Sequence changes in an antibody Fv modelled against alkylmercury lyase

Target, alkylmercury lyase from Paenarthrobacter (possibly a single domain): MNAELLTIPGCPHAAPALELFSTALELEGIGVSVTVREISTEDQATAQSFRGSPTFTLNGADLFPSDADPAVTCRVYSTPDGLSGQPTLDTLRRNLQSRLPSANRSA

Starting Fv: VH: EVQLVESGGGLVQPGGSLRLSCAASGFTSDEDYMSWVRQAPGKGPEWVANIYSPEDLIHYVDSVKGRFTISRDNAKNSLYLQMNSLRAEDTAVYYCARDNMELGVFEYWGQGTLVTVSS VL: DIQMTQSPSSLSASVGDRVTVTCRASEFNQFGINWYQQKPGKAPKVLIYAASNLQSGVPSRFSGSGSGTDFTLTISSLQPEDFATYYCQQNIVSRWTFGQGTKLEIK

The predicted pose of the binder on its target:
Amino acid sequence: MNAELLTIPGCPHAAPALELFSTALELEGIGVSVTVREISTEDQATAQSFRGSPTFTLNGADLFPSDADPAVTCRVYSTPDGLSGQPTLDTLRRNLQSRLPSANRSA
Amino acid sequence: EVQLVESGGGLVQPGGSLRLSCAASGFTSDEDYMSWVRQAPGKGPEWVANIYSPEDLIHYVDSVKGRFTISRDNAKNSLYLQMNSLRAEDTAVYYCARDNMELGVFEYWGQGTLVTVSS
Amino acid sequence: DIQMTQSPSSLSASVGDRVTVTCRASEFNQFGINWYQQKPGKAPKVLIYAASNLQSGVPSRFSGSGSGTDFTLTISSLQPEDFATYYCQQNIVSRWTFGQGTKLEIK
Repeated sequence: MNAELLTIPGCPHAAPALELFSTALELEGIGVSVTVREISTEDQATAQSFRGSPTFTLNGADLFPSDADPAVTCRVYSTPDGLSGQPTLDTLRRNLQSRLPSANRSA
Repeated sequence: EVQLVESGGGLVQPGGSLRLSCAASGFTSDEDYMSWVRQAPGKGPEWVANIYSPEDLIHYVDSVKGRFTISRDNAKNSLYLQMNSLRAEDTAVYYCARDNMELGVFEYWGQGTLVTVSS
Repeated sequence: DIQMTQSPSSLSASVGDRVTVTCRASEFNQFGINWYQQKPGKAPKVLIYAASNLQSGVPSRFSGSGSGTDFTLTISSLQPEDFATYYCQQNIVSRWTFGQGTKLEIK
């Protein structure tokens, strides 16, 4: 199992997103460390289907599937409180749960 | 509006114990970590421990693992730090702090409580 | 863990001076750092997050810059209330390492 955080250079959300992803994984009982990967060119963004920083992936799959074009840019997430530079912890946890077998779900 | 108030500091001998308390008020969200951060005289702050509410996800700095226990009481909006087997290097002002997870900063701090570990 | 080394340890300056303080990380820090101000007998107060972003309510005379291993905090025109100790802080992962501080004294 492979958890990656994809970021752009100088992203102000990158460090908070790493804490968020690590917290979500721990709360869901997933015992992997997050690997941070920097996307710095448009070719890299296209090759990785990277739709902005930060992007959260599990086993190469974007936890927030999107129709946006790949780009070296900031990413916007919809939250109950409006648009944000990162998802809520609750939404990230639910999206992790949807990628796991039912036996791995937590309360 | 937002307040964090620490208590429970004092003078204690090496090997002794203390329990610190932090009363929190004025917060409208409980999806952030609460932390203990200490500052020895003339030194920079050092993060000690945190607890994520409500699931009690807990982390410690290595130097206190096995000696300190962070906990909370939701009914009282209180954070605790049980400190056992105290050492001279634990001498510091201990702050209660709330992490702003969106910005990655310690946004709110109490005024601190002094712990002195001395023979 | 990343070590954060500040320079200078202390400095004296006059009201109206431009002041810079530096912070060096022992390892490459792709996310940036935070800056805090601490006055005697008070808790630290955040000034700058993610290297260059000004916290709400902080005067615009404060600015931050830098990337990688070398970061600076600048006060463009020193005011009497700026007498304090300044700390940088690395904000990667669940461990937060602070520098040893720079004490700014007003002449």

All structures and effects on binding described here came from computational prediction, and none was measured in a laboratory. Binder residues are marked HC (heavy chain) or LC (light chain) and numbered sequentially along each chain.

The site was mostly helical. LC Phe31 lay against target Ala14, Ala15, Leu18 and Val36, while HC Tyr33 packed against target Glu19 and hydrogen-bonded to Thr23. CDR-H2 covered target Thr23, Glu26, Leu27 and Leu89 and formed a salt bridge with Arg93. Like charges met where HC Asp99 approached target Glu19 and where HC Glu31 approached target Asp90. Each variant was built on the best design so far, called the parent sequence.

Variant 1. HC p.Asp99Tyr and LC p.Asn91Gly, applied to the starting Fv, yielded a looser predicted binder. In CDR-H3, Asp99 had sat near target Glu19, and in CDR-L3, Asn91 had grazed target Ala15. Although a possible repulsion was removed, the variant could not be placed reliably on the target, so contacts could not explain the loss. Neither change was kept.

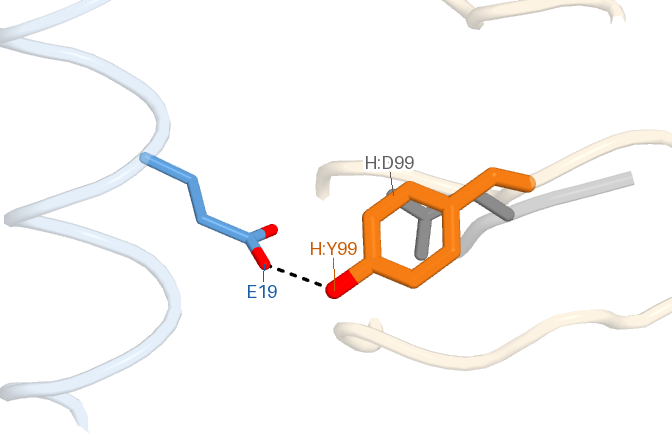
HC p.Asp99Tyr beside target Glu19, with the old side chain gray, the new one orange and the target blue. Dashes in these pictures mark polar contacts in a single prediction; the discussion ignores those that don't recur across predictions.

Variant 2. The LC p.Ser94His variant was predicted to bind better than the parent sequence. Ser94, in CDR-L3, had made no consistent contact. Histidine just reached target Glu26, and LC Asn91 settled against target Ala15. The larger polar ring may have helped seat the loop along this acidic helix. This became the parent sequence.

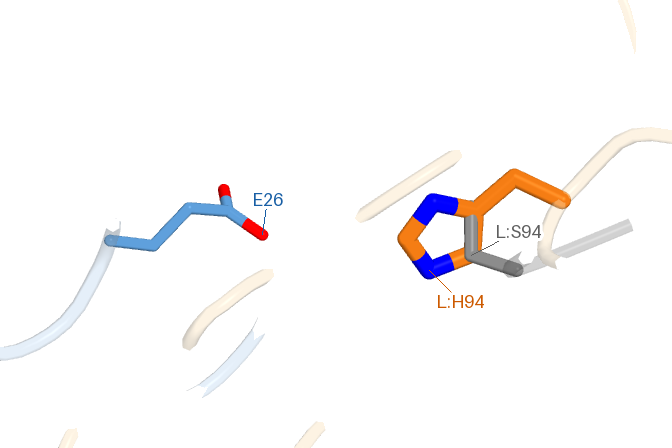
LC p.Ser94His beside target Glu26.

Variant 3. In silico, affinity with LC p.Asn91His and LC p.Trp96Arg declined relative to the parent sequence. In CDR-L3, Arg96 formed a salt bridge with target Glu19, which tryptophan had only brushed. His91 traded packing against target Ala15 for glancing contact with Ala15 and Pro16. LC His94 gained a hydrogen bond to target Glu19, but HC Tyr33 and LC Val93 lost their packing there, as did HC Tyr52 at target Thr23. Lost packing may have outweighed the polar gains, and the variant was dropped.

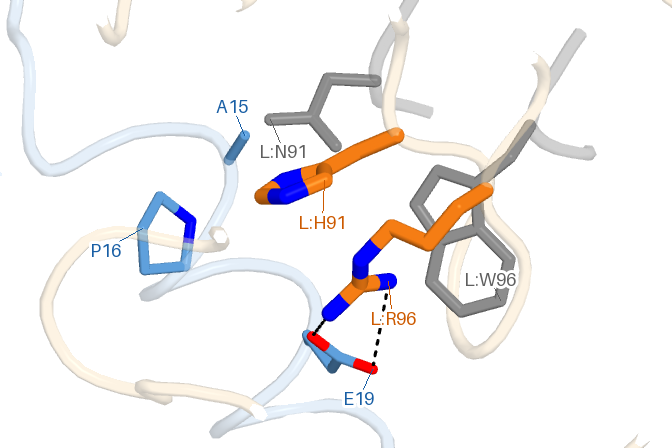
LC p.Asn91His and LC p.Trp96Arg with target Ala15, Pro16 and Glu19.

Variant 4. With LC p.Trp96Arg alone in place, the target was engaged far worse in the model than by the parent sequence. A salt bridge again replaced the faint contact with target Glu19, so the contacts did not explain the decline. Possibly, in this setting, the ion pair could not repay the loss of aromatic bulk and the cost of stripping water from the charges. The parent sequence stood.

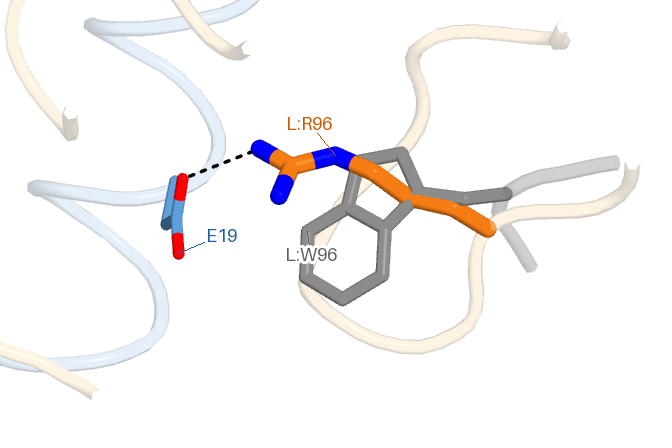
LC p.Trp96Arg beside target Glu19.

Variant 5. The binder bearing HC p.Tyr52Trp, HC p.Leu57Pro, LC p.Phe31Gln and LC p.Asn91Ser was predicted to underperform the parent sequence by a wide margin. In CDR-H2, Tyr52 had covered target Thr23, Leu27 and Leu89, and Leu57 had met target Glu26 and Leu27. LC Phe31 and Asn91 had both rested on target Ala15. No dependable pose emerged, perhaps because both ends of the interface were disturbed, and no single change could be blamed. All were discarded.

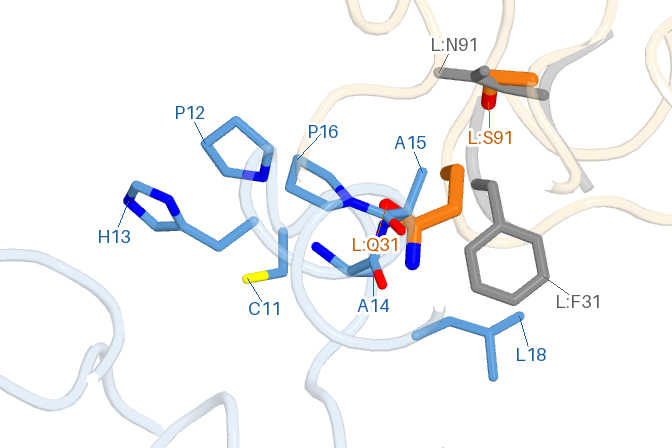
LC p.Phe31Gln and LC p.Asn91Ser, laid onto the earlier design's pose, with target Cys11 through Pro16 and Leu18.

Variant 6. LC p.Val93Gly yielded a much looser predicted binder than the parent sequence. This CDR-L3 valine had packed against target Leu18 and Glu19, whereas glycine scarcely reached Leu18. The pose shifted, and packing was lost between HC Tyr33 and target Glu19 and between LC Asn91 and target Ala15. The branched side chain probably supplied nonpolar surface and steadied the loop. Valine was retained.

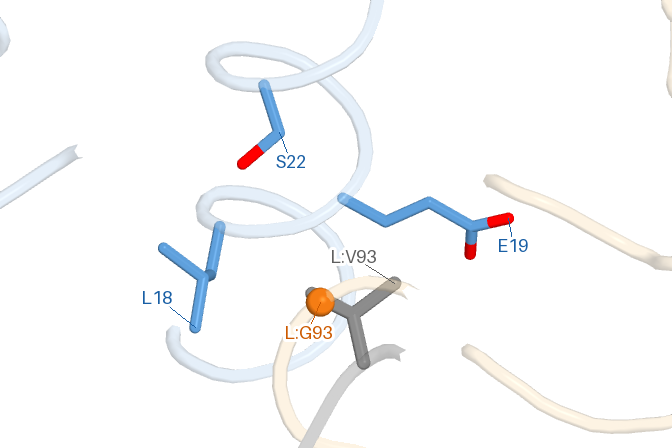
LC p.Val93Gly with target Leu18, Glu19 and Ser22.

Variant 7. The variant with HC p.Tyr33Ile, HC p.Leu57Ile, HC p.Glu102Asp and LC p.Phe31Ile was predicted to bind far worse than the parent sequence. It gave up the HC Tyr33 hydroxyl near target Thr23 and the LC Phe31 ring over target Ala14, Ala15, Leu18 and Val36. HC Leu57 had lain against target Glu26 and Leu27, and HC Glu102 had skimmed target Pro16 and Gln86. With no trustworthy pose, the cause stayed unresolved, and nothing was carried forward.

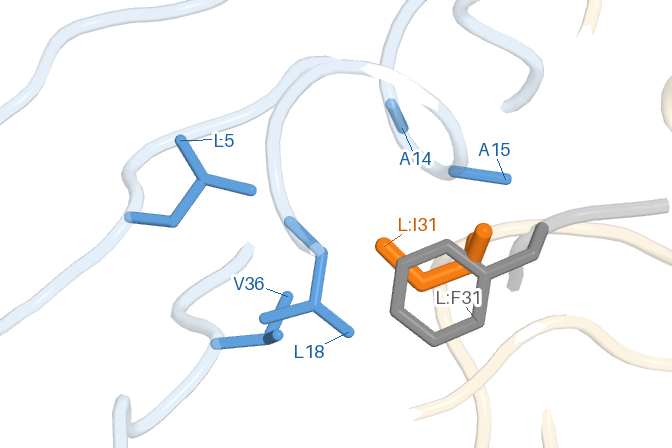
LC p.Phe31Ile with target Leu5, Ala14, Ala15, Leu18 and Val36.

Variant 8. In silico, affinity with LC p.Gln55Leu, p.Asn91His, p.Ile92Tyr and p.Trp96Arg improved over the parent sequence. LC His91 kept the packing against target Ala15 and added packing and a hydrogen bond at target Glu19, with which LC Arg96 formed a salt bridge. LC Tyr92 reached target Leu18, where isoleucine had made no lasting contact. LC position 55, in CDR-L2, had no steady contact in either form, and HC Met101 and LC Val93 stopped packing against target Glu19. Only LC Leu55 and Tyr92 distinguished this from variant 3, and the new ring against leucine seemed the likelier contributor, though it was not isolated. All four changes entered the parent sequence.

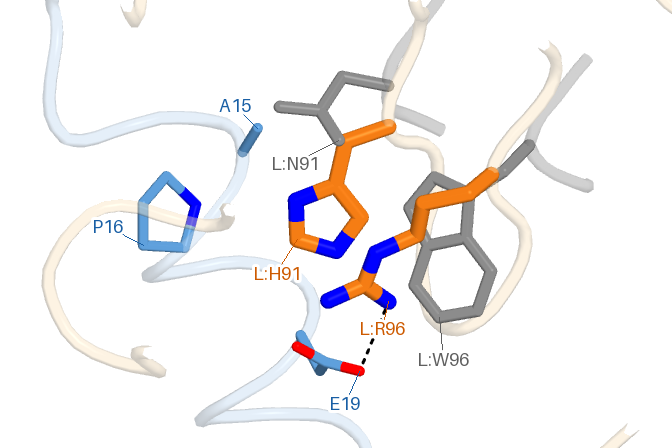
LC p.Asn91His and LC p.Trp96Arg with target Ala15, Pro16 and Glu19.

Variant 9. With HC p.Tyr33Lys and HC p.Ile58Thr in place, modelled engagement was better than with the parent sequence. Lys33, in CDR-H1, gave up tyrosine's contacts with target Thr23 but stayed against Glu19 and added a salt bridge to it. HC Glu31 gained packing against target Thr88 and Leu89 and a hydrogen bond to the Leu89 backbone. HC position 58 had no regular contact before or after. A positive charge beside the target's glutamate was a plausible cause, although the changes were not tested separately. Both were kept.

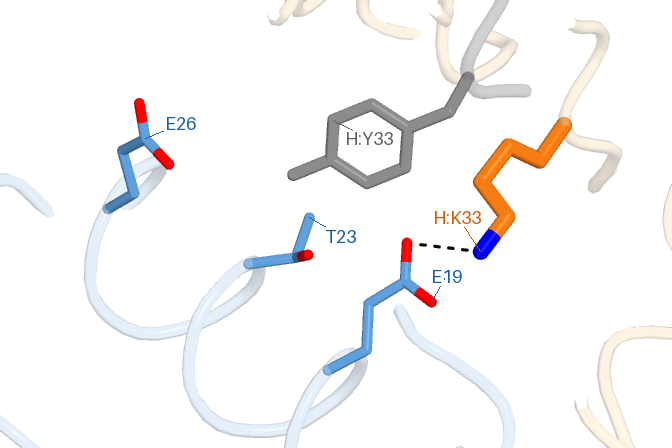
HC p.Tyr33Lys with target Glu19, Thr23 and Glu26.

Variant 10. The binder bearing HC p.Glu102Pro performed like the parent sequence in the prediction. By now Glu102, in CDR-H3, packed against and hydrogen-bonded to target Ser84, while its backbone bonded to target His13. Proline lost the Ser84 contacts, kept the backbone bond and leaned on target Gln86, suggesting that the carboxylate was dispensable. The parent sequence was unchanged.

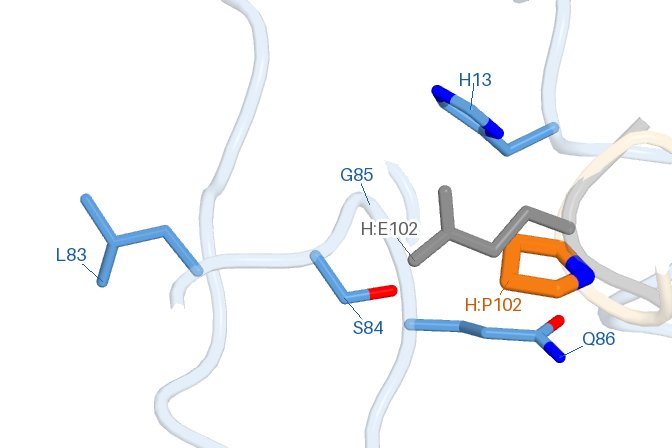
HC p.Glu102Pro with target His13 and Leu83 through Gln86.

Variant 11. HC p.Glu102Leu yielded a predicted binder about equivalent to the parent sequence. The backbone bond to target His13 persisted, and packing against His13, Gly85 and Gln86 replaced the Ser84 contacts. Exchanging polar for nonpolar contact at this target loop appeared to be an even trade, and it was not adopted.

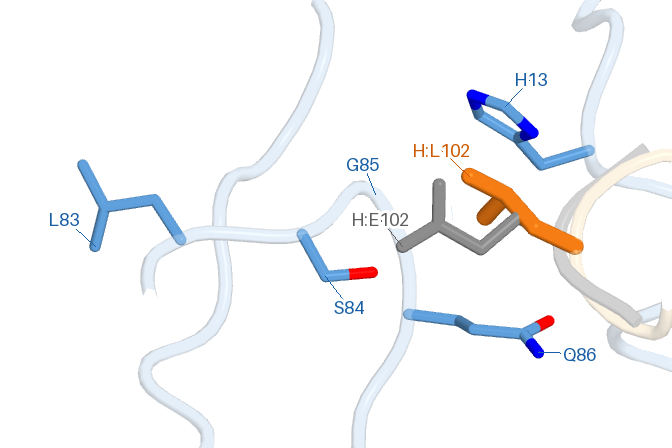
HC p.Glu102Leu with target His13 and Leu83 through Gln86.

Variant 12. The variant with HC p.Tyr52Pro and LC p.Val93Ile was predicted to bind worse than the parent sequence. HC Pro52 lost tyrosine's hold on target Thr23, while LC Ile93 met target Leu18 as valine had. The missing ring, or proline's constraint on CDR-H2, was the more likely cause, but the pair was not separated. Neither was kept.

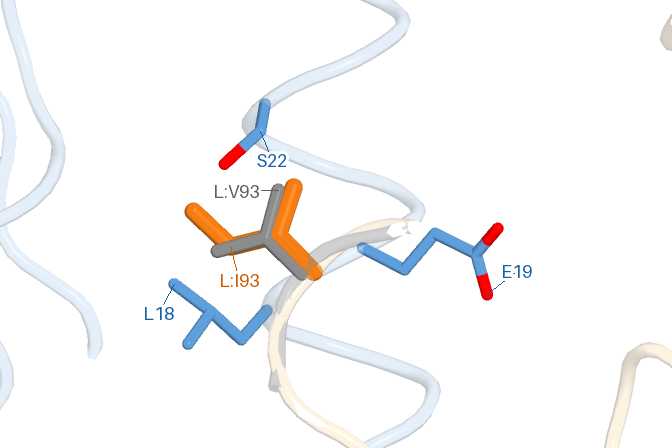
LC p.Val93Ile with target Leu18, Glu19 and Ser22.

Variant 13. In silico, affinity with HC p.Tyr52Leu, HC p.Leu103Glu, LC p.Tyr49Lys and LC p.Tyr92Ser declined steeply relative to the parent sequence. Each replaced tyrosine lost its packing: HC 52 against target Thr23, LC framework position 49 against target Pro12, and LC 92 against target Leu18. HC 103 remained marginal, near target Pro16. HC Met101 gained contact with target Leu20, but HC Glu31 lost its packing at target Thr88 and its bonds to the Leu89 and Asp90 backbone. Both HC Glu31 and HC Glu55 now lay near the charge of target Asp90. Lost aromatic contact and repulsion probably combined, and the variant was dropped.

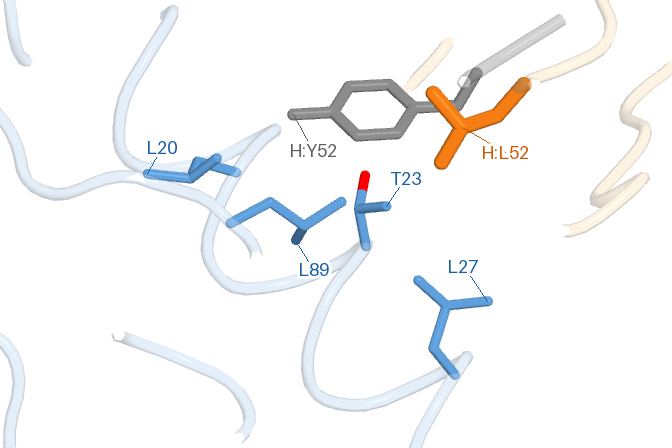
HC p.Tyr52Leu with target Leu20, Thr23, Leu27 and Leu89.

Variant 14. With HC p.Glu102Asp in place, the target was predicted to be engaged about as well as by the parent sequence. The shorter acid lost the contacts with target Ser84 but preserved the backbone bond to His13, again suggesting that the side chain mattered little. Glutamate stayed.

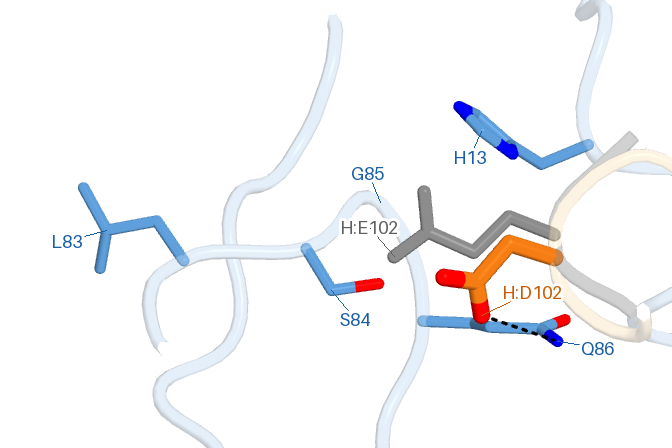
HC p.Glu102Asp with target His13 and Leu83 through Gln86.

Variant 15. The binder bearing HC p.Glu55Gly and LC p.Gln30Ile performed like the parent sequence in the model. In CDR-H2, glycine gave up the salt bridge to target Arg93 and most contact with Leu27. In CDR-L1, isoleucine rested on target Val36 as glutamine had. HC Tyr52 and Leu57 gained packing against target Glu19 and Thr23, respectively, while HC Glu102 lost it at target Ser84. The salt bridge may have been worth little, or its loss may have been offset. Neither change was adopted.

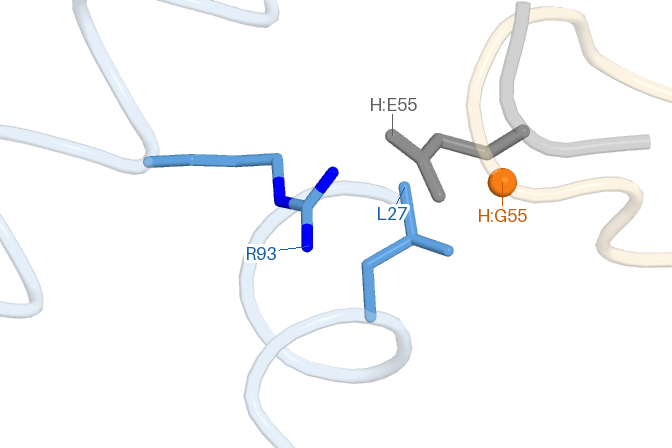
HC p.Glu55Gly with target Leu27 and Arg93.

Variant 16. HC p.Asn50Leu, HC p.Leu57Glu, LC p.Phe31Leu and LC p.Arg96Lys yielded a far looser predicted binder than the parent sequence. HC Asn50 had grazed target Glu19, and LC Arg96 had paired with it. The variant had no reliable pose, so explanations were tentative: HC Glu57 put an acid where leucine had met target Glu26 and Leu27, and LC Leu31 lacked the ring that had spanned target Ala14, Ala15, Leu18 and Val36. The parent sequence stood.

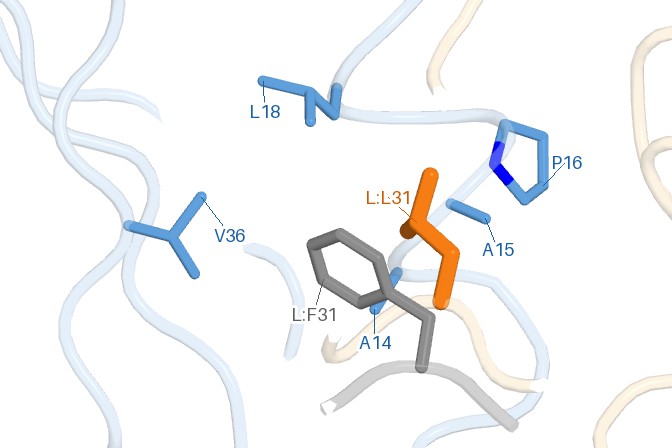
LC p.Phe31Leu, laid onto the earlier design's pose, with target Ala14, Ala15, Pro16, Leu18 and Val36.

Variant 17. The variant with HC p.Glu102Asn and LC p.His91Asn was predicted to bind about the same as the parent sequence. HC Asn102 kept the hydrogen bonds to target His13 and Ser84 and added one to Gln86. LC Asn91 lost histidine's contacts with target Glu19 and only brushed Ala15, and LC Tyr92 no longer packed against target Leu18. Gains and losses may have cancelled, or those LC contacts may not have been essential in this setting. The changes were not kept.

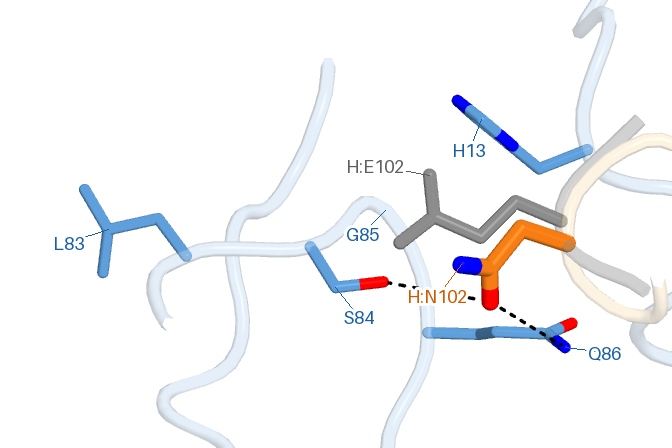
HC p.Glu102Asn with target His13 and Leu83 through Gln86.

The best design overall was variant 9, predicted to bind far better than the starting Fv. It carried HC p.Tyr33Lys and p.Ile58Thr, with LC p.Gln55Leu, p.Asn91His, p.Ile92Tyr, p.Ser94His and p.Trp96Arg.

Final Fv: VH: EVQLVESGGGLVQPGGSLRLSCAASGFTSDEDKMSWVRQAPGKGPEWVANIYSPEDLTHYVDSVKGRFTISRDNAKNSLYLQMNSLRAEDTAVYYCARDNMELGVFEYWGQGTLVTVSS VL: DIQMTQSPSSLSASVGDRVTVTCRASEFNQFGINWYQQKPGKAPKVLIYAASNLLSGVPSRFSGSGSGTDFTLTISSLQPEDFATYYCQQHYVHRRTFGQGTKLEIK

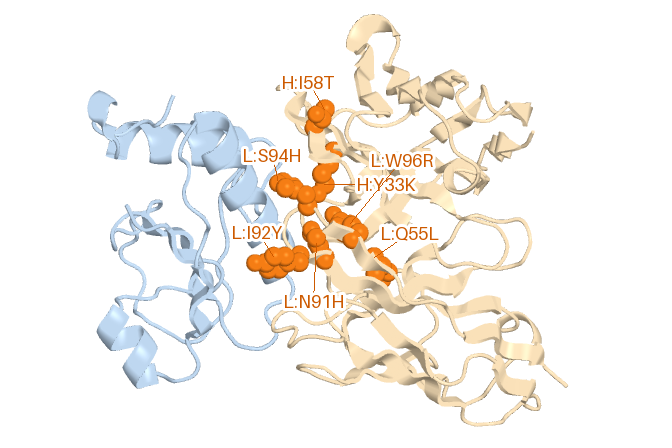
The whole final complex, with the target pale blue, the binder pale orange and side chains that differ from the start as orange spheres.

The predictions favored a binder that surrounded target Glu19 with positive and hydrogen-bonding side chains: HC Lys33 and LC His91, His94 and Arg96. Charge pairing alone was not enough, since LC Arg96 was harmful by itself and entered the best design only alongside other LC changes. The favored design also had nonpolar packing around this polar center, with LC Phe31 over target Ala14, Ala15, Leu18 and Val36, LC Tyr92 and Val93 against target Leu18, and LC Tyr49 against target Pro12. Farther along, HC Tyr52 and Leu57 covered target Thr23, Glu26 and Leu27, and HC Glu31 hydrogen-bonded to the backbone of target Leu89 and Asp90. HC position 102 accepted varied side chains while its backbone held target His13.

The predictions argued most directly against glycine at LC 93 and an unaccompanied arginine at LC 96. Every variant replacing LC Phe31, HC Tyr52 or HC Leu57 also fared worse, though always with other changes present. On that less direct evidence, they favored keeping those aromatic and aliphatic side chains and avoiding new acidic contacts with target Glu26 or Asp90.